Biochemist: How does a nanobody grip a site that sets aromatic, greasy side chains beside an acidic loop? That is the problem posed by this DUF2750 domain-containing protein from Gammaproteobacteria.

The target is: MLQDSATSQANYERFISRVLESGEVWGIQHEDGTWATSESNEYEDTVVYLFWSDKAYAQRQCKEEWNNSEPSKILLDSFIDNWLKGMHEDGHLVGPNWDAQLFGKEIEPIEIAEQLTNIHS

The starting nanobody is: EVQLVESGGGLVQPGGSLRLSCAASGFTFDDYDMSWVRQAPGKGLEWIGRILTNGKTLYNPSLKSLVTISRDNSKNTLYLQMNSLRAEDTATYYCARNHLPRPGRFDIWGQGTTVTVSS

Structural biologist: It has to bury nonpolar surface without stranding polar groups. All structures and outcomes here are computed, not measured. Numbering runs sequentially along each chain, with no antibody scheme, and each candidate modifies the incumbent, the best binder so far.

Biochemist: Does changing aspartate 33 to isoleucine, proline 101 to leucine and arginine 102 to tyrosine sacrifice binding strength?

Structural biologist: No, predicted strength improves greatly, making this the incumbent. In CDR1, Ile33 gains contact with target Gly33. In CDR3, Leu101 keeps proline's packing against target Tyr49, Trp83 and Met87, adding Gly86 and a backbone hydrogen bond to Tyr49. Tyr102 trades a salt bridge with target Asp90 for hydrogen bonds to Asp90 and His92. No substitution earns sole credit.

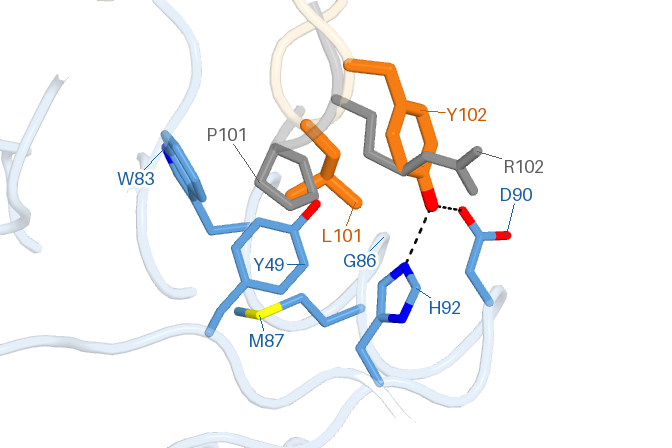
Proline 101 to leucine and arginine 102 to tyrosine, old side chains gray and new orange, with target Tyr49, Trp83, Asp90 and His92 in blue. Throughout, dashed lines are the polar contacts of just the one model drawn; the text follows the consensus of the predictions, so the two can differ.

Biochemist: Imagine changing only proline 103 to serine. How does affinity compare?

Structural biologist: Predicted affinity is much lower. Serine hydrogen-bonds to the target's Gly33 backbone, but of proline's packing against Gly33, Thr34 and Trp35, only Thr34 remains. The ring's shape and stiffness probably matter.

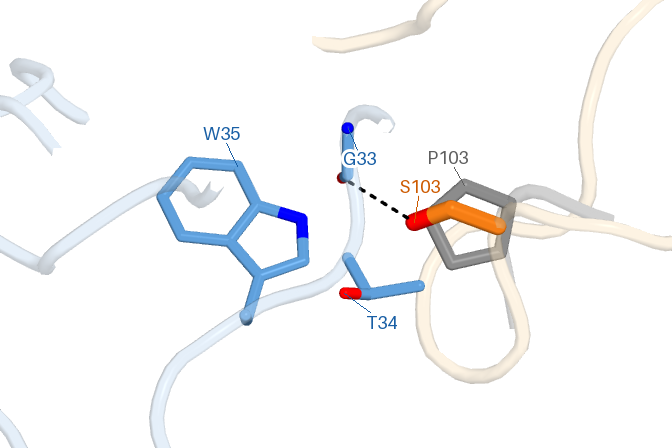
Proline 103 to serine, beside target Gly33, Thr34 and Trp35.

Biochemist: Would aspartate 31 to glycine with asparagine 98 to aspartate outcompete the incumbent?

Structural biologist: Yes, it is predicted to, and both carry forward. Binder position 31 loses its hydrogen bond to target Ser78, and position 98 has no lasting contact either way, so the contacts leave this gain unexplained.

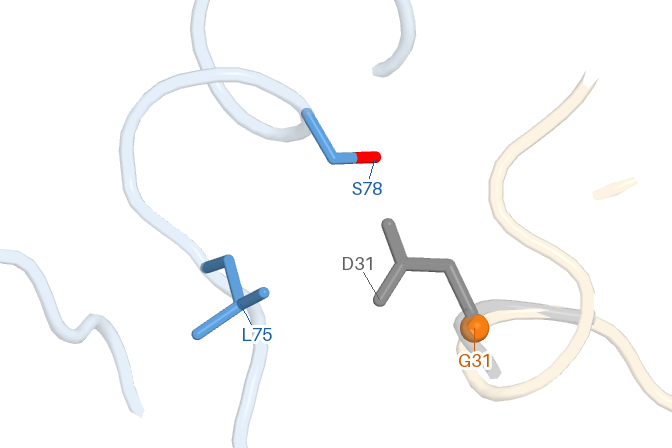
Aspartate 31 to glycine, near target Leu75 and Ser78.

Biochemist: Does arginine 50 to lysine cost strength?

Structural biologist: No, predicted strength is roughly preserved. Either cationic side chain hydrogen-bonds from CDR2 to the target's Asp32 backbone, apparently doing the same job. Arginine stays.

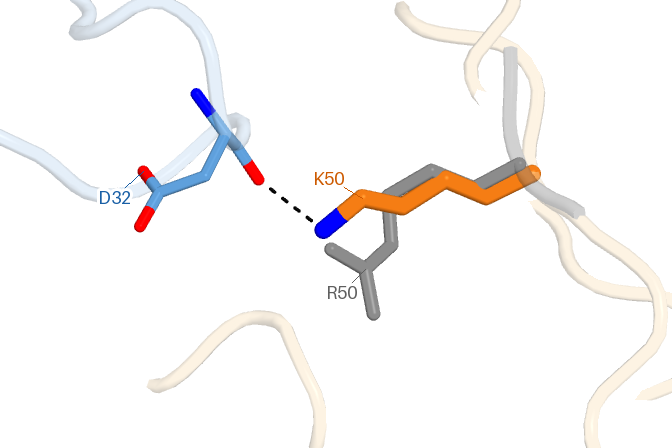
Arginine 50 to lysine, beside target Asp32.

Biochemist: Suppose the only difference is threonine 53 to glutamine. What happens to affinity?

Structural biologist: Modelled affinity rises, and this becomes the incumbent. Threonine only grazes target Gln29 and Ser72, whereas glutamine hydrogen-bonds to Gln29, probably through its longer reach. Binder Pro103 meanwhile loses contact with target Trp35.

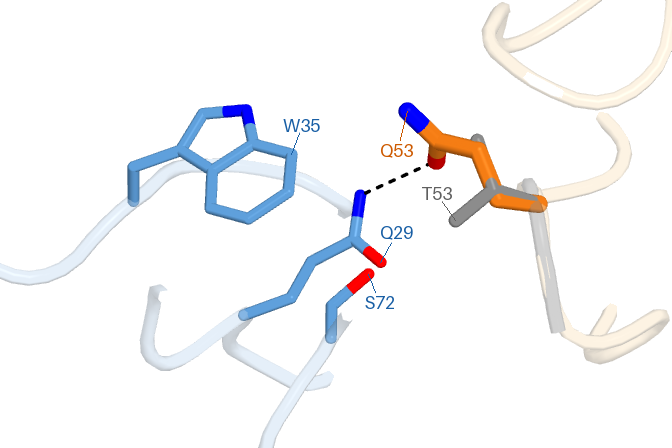
Threonine 53 to glutamine, with target Gln29, Trp35 and Ser72.

Biochemist: Would lysine 56 to arginine with leucine 58 to phenylalanine beat the incumbent?

Structural biologist: No, it is predicted to lose heavily. Arg56 keeps the salt bridge to target Glu31 and adds one to Glu70, while Phe58 lies against target Glu31 instead of Asp32. Extra charge pairing does not guarantee a better fit.

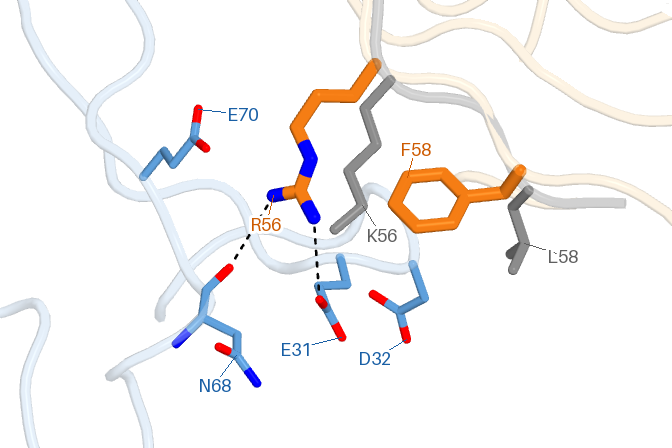
Lysine 56 to arginine and leucine 58 to phenylalanine, with target Glu31, Asp32 and Glu70.

Biochemist: Do isoleucine 33 to alanine and glutamine 53 to asparagine sacrifice strength?

Structural biologist: Yes, predicted strength falls sharply, and no reliable arrangement emerges. The shorter side chains may fall short of target Gly33 and Gln29.

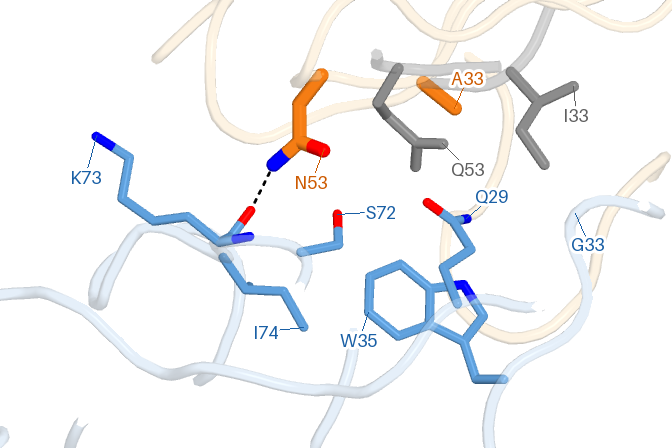
Isoleucine 33 to alanine and glutamine 53 to asparagine, with target Gln29 and Gly33.

Biochemist: Picture isoleucine 33 to alanine, glutamine 53 to aspartate and tyrosine 102 to arginine. How does that compare?

Structural biologist: Expected affinity is far lower, with the binder's placement uncertain. Contacts with target Gly33, Gln29, Asp90 and His92 are all at risk together.

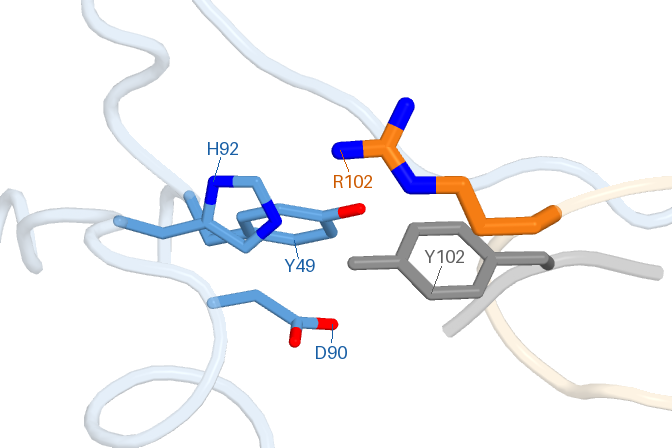
Tyrosine 102 to arginine, overlaid on the incumbent's pose, with target Tyr49, Asp90 and His92.

Biochemist: Would leucine 52 to serine, leucine 58 to methionine and leucine 101 to tryptophan outcompete the incumbent?

Structural biologist: No, the prediction puts it far behind. Ser52 and Met58 merely brush the target, where the leucines rest against its Gly33 and Asp32. Trp101 keeps the same packing partners but loses the backbone hydrogen bond to target Tyr49, and binder Tyr102 loses its bond to target Asp90.

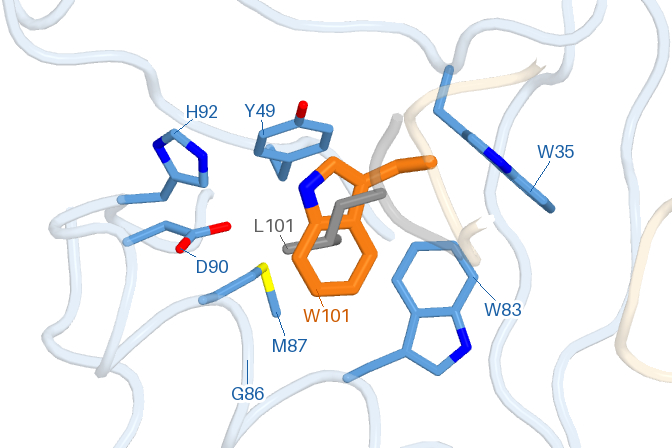
Leucine 101 to tryptophan, among target Tyr49, Trp83, Met87 and Asp90.

Biochemist: Do glycine 31 to aspartate, glutamine 53 to aspartate and phenylalanine 106 to leucine cost strength?

Structural biologist: Yes, the computed loss is large, and the docking is uncertain. Of the replaced residues, only Gln53 steadily touches the target. Added negative charge may also suit this acidic site poorly.

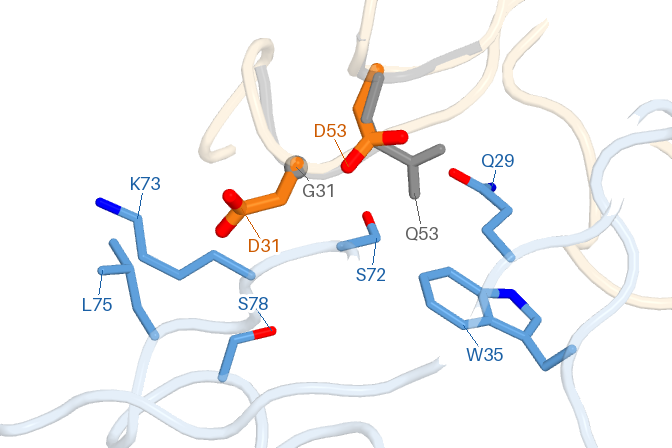
Glycine 31 to aspartate and glutamine 53 to aspartate, overlaid on the incumbent's pose, with target Gln29 and Ser78.

Biochemist: Imagine glutamine 53 to threonine, leucine 101 to isoleucine and tyrosine 102 to arginine. Where does affinity land?

Structural biologist: Far lower, by prediction, without a trustworthy pose. Two substitutions restore starting residues, and isoleucine's branching near the backbone might disturb the hydrogen bond to target Tyr49.

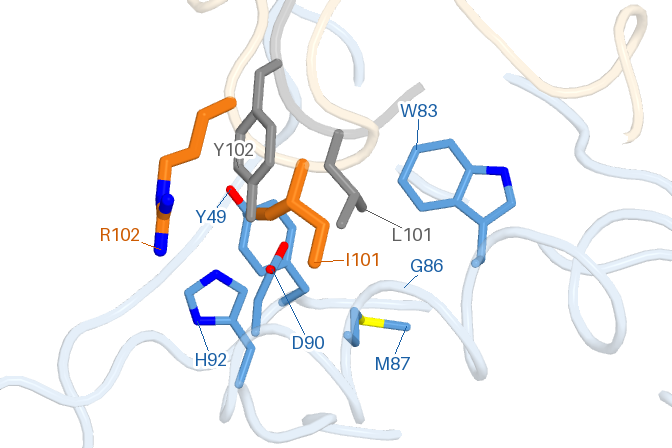
Leucine 101 to isoleucine and tyrosine 102 to arginine, with target Tyr49, Trp83 and Asp90.

Biochemist: Would tyrosine 32 to threonine with leucine 52 to threonine win against the incumbent?

Structural biologist: No, it is expected to lose by a wide margin. Thr32 gives up a faint contact with target Asn82, and Thr52 leaves target Gly33, only skimming Gln29. Lost packing is a plausible cause, despite new contacts elsewhere.

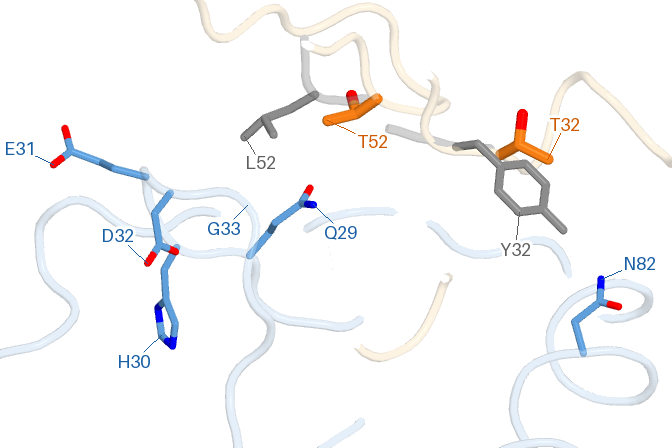
Tyrosine 32 to threonine and leucine 52 to threonine, with target Gln29, Gly33 and Asn82.

Biochemist: Do arginine 50 to lysine, leucine 101 to phenylalanine and tyrosine 102 to isoleucine sacrifice strength?

Structural biologist: Yes, modelled strength drops steeply. Phe101 still packs but lacks the backbone bond to target Tyr49, and Ile102 has no hydroxyl for target Asp90 and His92. Since Lys50 alone is tolerated, suspicion falls on the CDR3 pair.

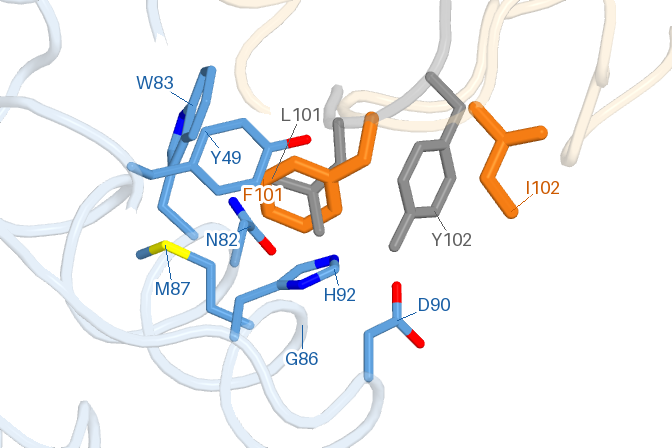
Leucine 101 to phenylalanine and tyrosine 102 to isoleucine, with target Tyr49, Asp90 and His92.

Biochemist: Consider isoleucine 33 to serine, leucine 52 to histidine and leucine 58 to tyrosine. How does affinity compare?

Structural biologist: It is predicted to be much lower. Ser33 swaps packing against target Gly33 for a hydrogen bond to Gln29, His52 touches both, and Tyr58 moves from target Asp32 to Glu31. Contacts persist, so perhaps these more polar groups cost more to bury.

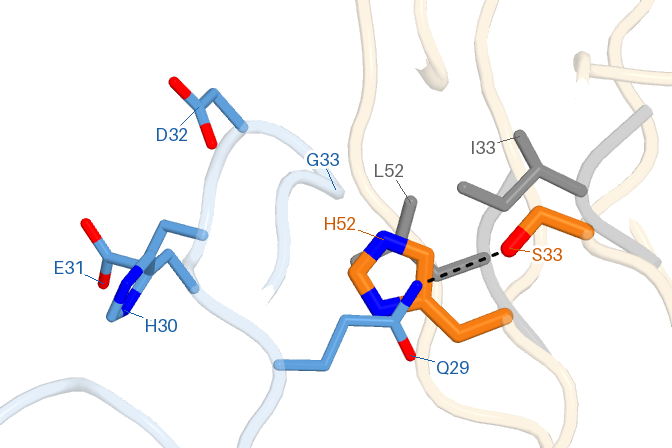
Isoleucine 33 to serine and leucine 52 to histidine, with target Gln29 through Gly33.

Biochemist: Would leucine 52 to phenylalanine with proline 103 to asparagine outcompete the incumbent?

Structural biologist: No, it trails badly in the prediction and finds no convincing placement. Both replaced residues sit against target Gly33, where shape probably matters.

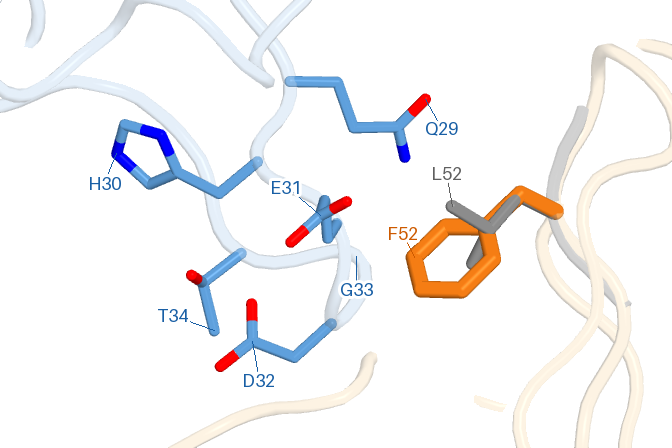
Leucine 52 to phenylalanine, overlaid on the incumbent's pose, with target Gln29 through Thr34.

Biochemist: Do leucine 52 to tyrosine and leucine 101 to threonine give up strength?

Structural biologist: Yes, the predicted loss is large and the geometry unresolved. Tyrosine may crowd target Gly33, while threonine offers less nonpolar surface to target Trp83 and Met87.

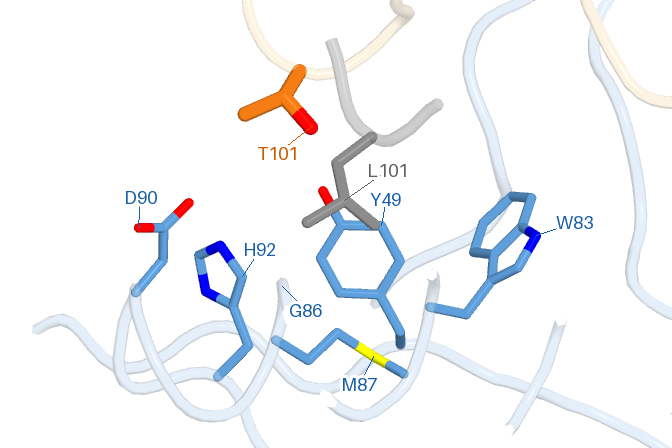
Leucine 101 to threonine, overlaid on the incumbent's pose, with target Tyr49, Trp83 and Met87.

Biochemist: Imagine arginine 50 to glutamate alone. What becomes of affinity?

Structural biologist: Computed affinity is far lower. The hydrogen bond to the target's Asp32 backbone disappears and the binder shifts. Glutamate cannot donate that bond and is probably repelled by the acidic loop, consistent with lysine being tolerated.

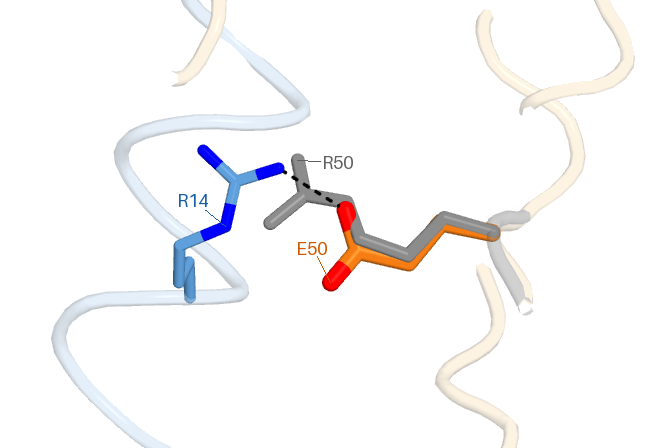
Arginine 50 to glutamate, with the incumbent overlaid on the candidate's pose and target Arg14 drawn.

Biochemist: Would arginine 50 to leucine, leucine 52 to tyrosine and glutamine 53 to isoleucine beat the incumbent?

Structural biologist: No, it is predicted to fare far worse, with no dependable pose. Neither the Leu50 nor the Ile53 side chain can hydrogen-bond, presumably forfeiting the links to target Asp32 and Gln29.

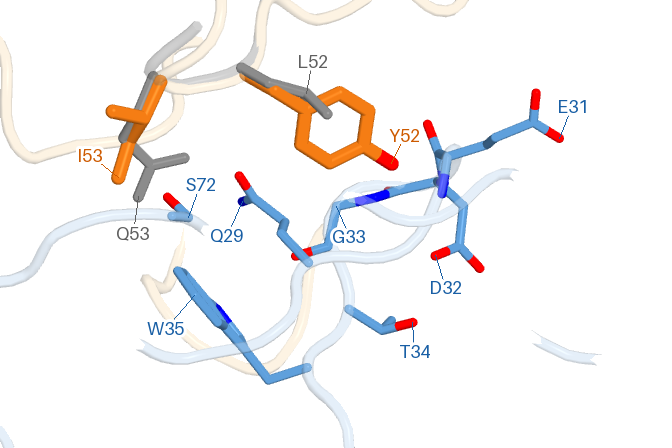
Leucine 52 to tyrosine and glutamine 53 to isoleucine, overlaid on the incumbent's pose, with target Gln29, Asp32 and Gly33.

Biochemist: Which design comes out best overall?

Structural biologist: The one carrying Gly31, Ile33, Gln53, Asp98, Leu101 and Tyr102. Its predicted binding is far better than the starting nanobody's, and its interface is confidently modelled.

Its sequence is: EVQLVESGGGLVQPGGSLRLSCAASGFTFDGYIMSWVRQAPGKGLEWIGRILQNGKTLYNPSLKSLVTISRDNSKNTLYLQMNSLRAEDTATYYCARDHLLYPGRFDIWGQGTTVTVSS

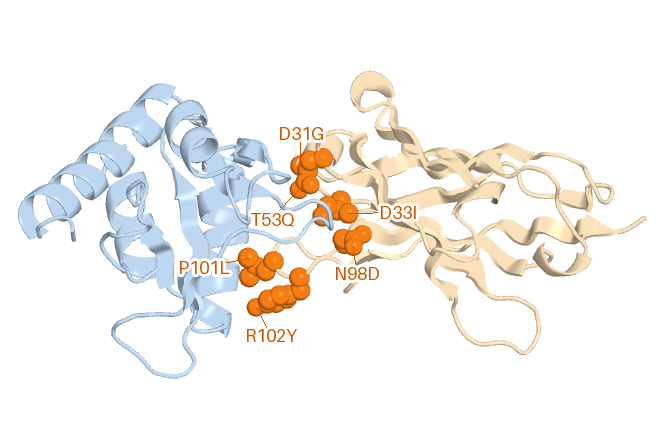
The whole final complex, target pale blue and binder pale orange, with side chains that differ from the start as orange spheres.

Biochemist: So what does this target want from a binder?

Structural biologist: In CDR3, the predictions favor Leu100 and Leu101 against the target's Trp83 patch, with backbone hydrogen bonds to target Trp35 and Tyr49, and Tyr102 bonding to target Asp90 and His92. Around target Gly33, they favor nonpolar Ile33, Leu52 and Pro103, with binder Leu58 against target Asp32. In CDR2, they favor a cationic donor at position 50 and Gln53 reaching target Gln29, while binder Lys56 pairs with target Glu31.

The clearest things to avoid in the binder are glutamate at 50 and serine at 103. Aromatic replacements at 52, 58 and 101, and small or polar ones at 33, 52 and 101, also fare poorly, though always in combinations, so individual blame remains uncertain.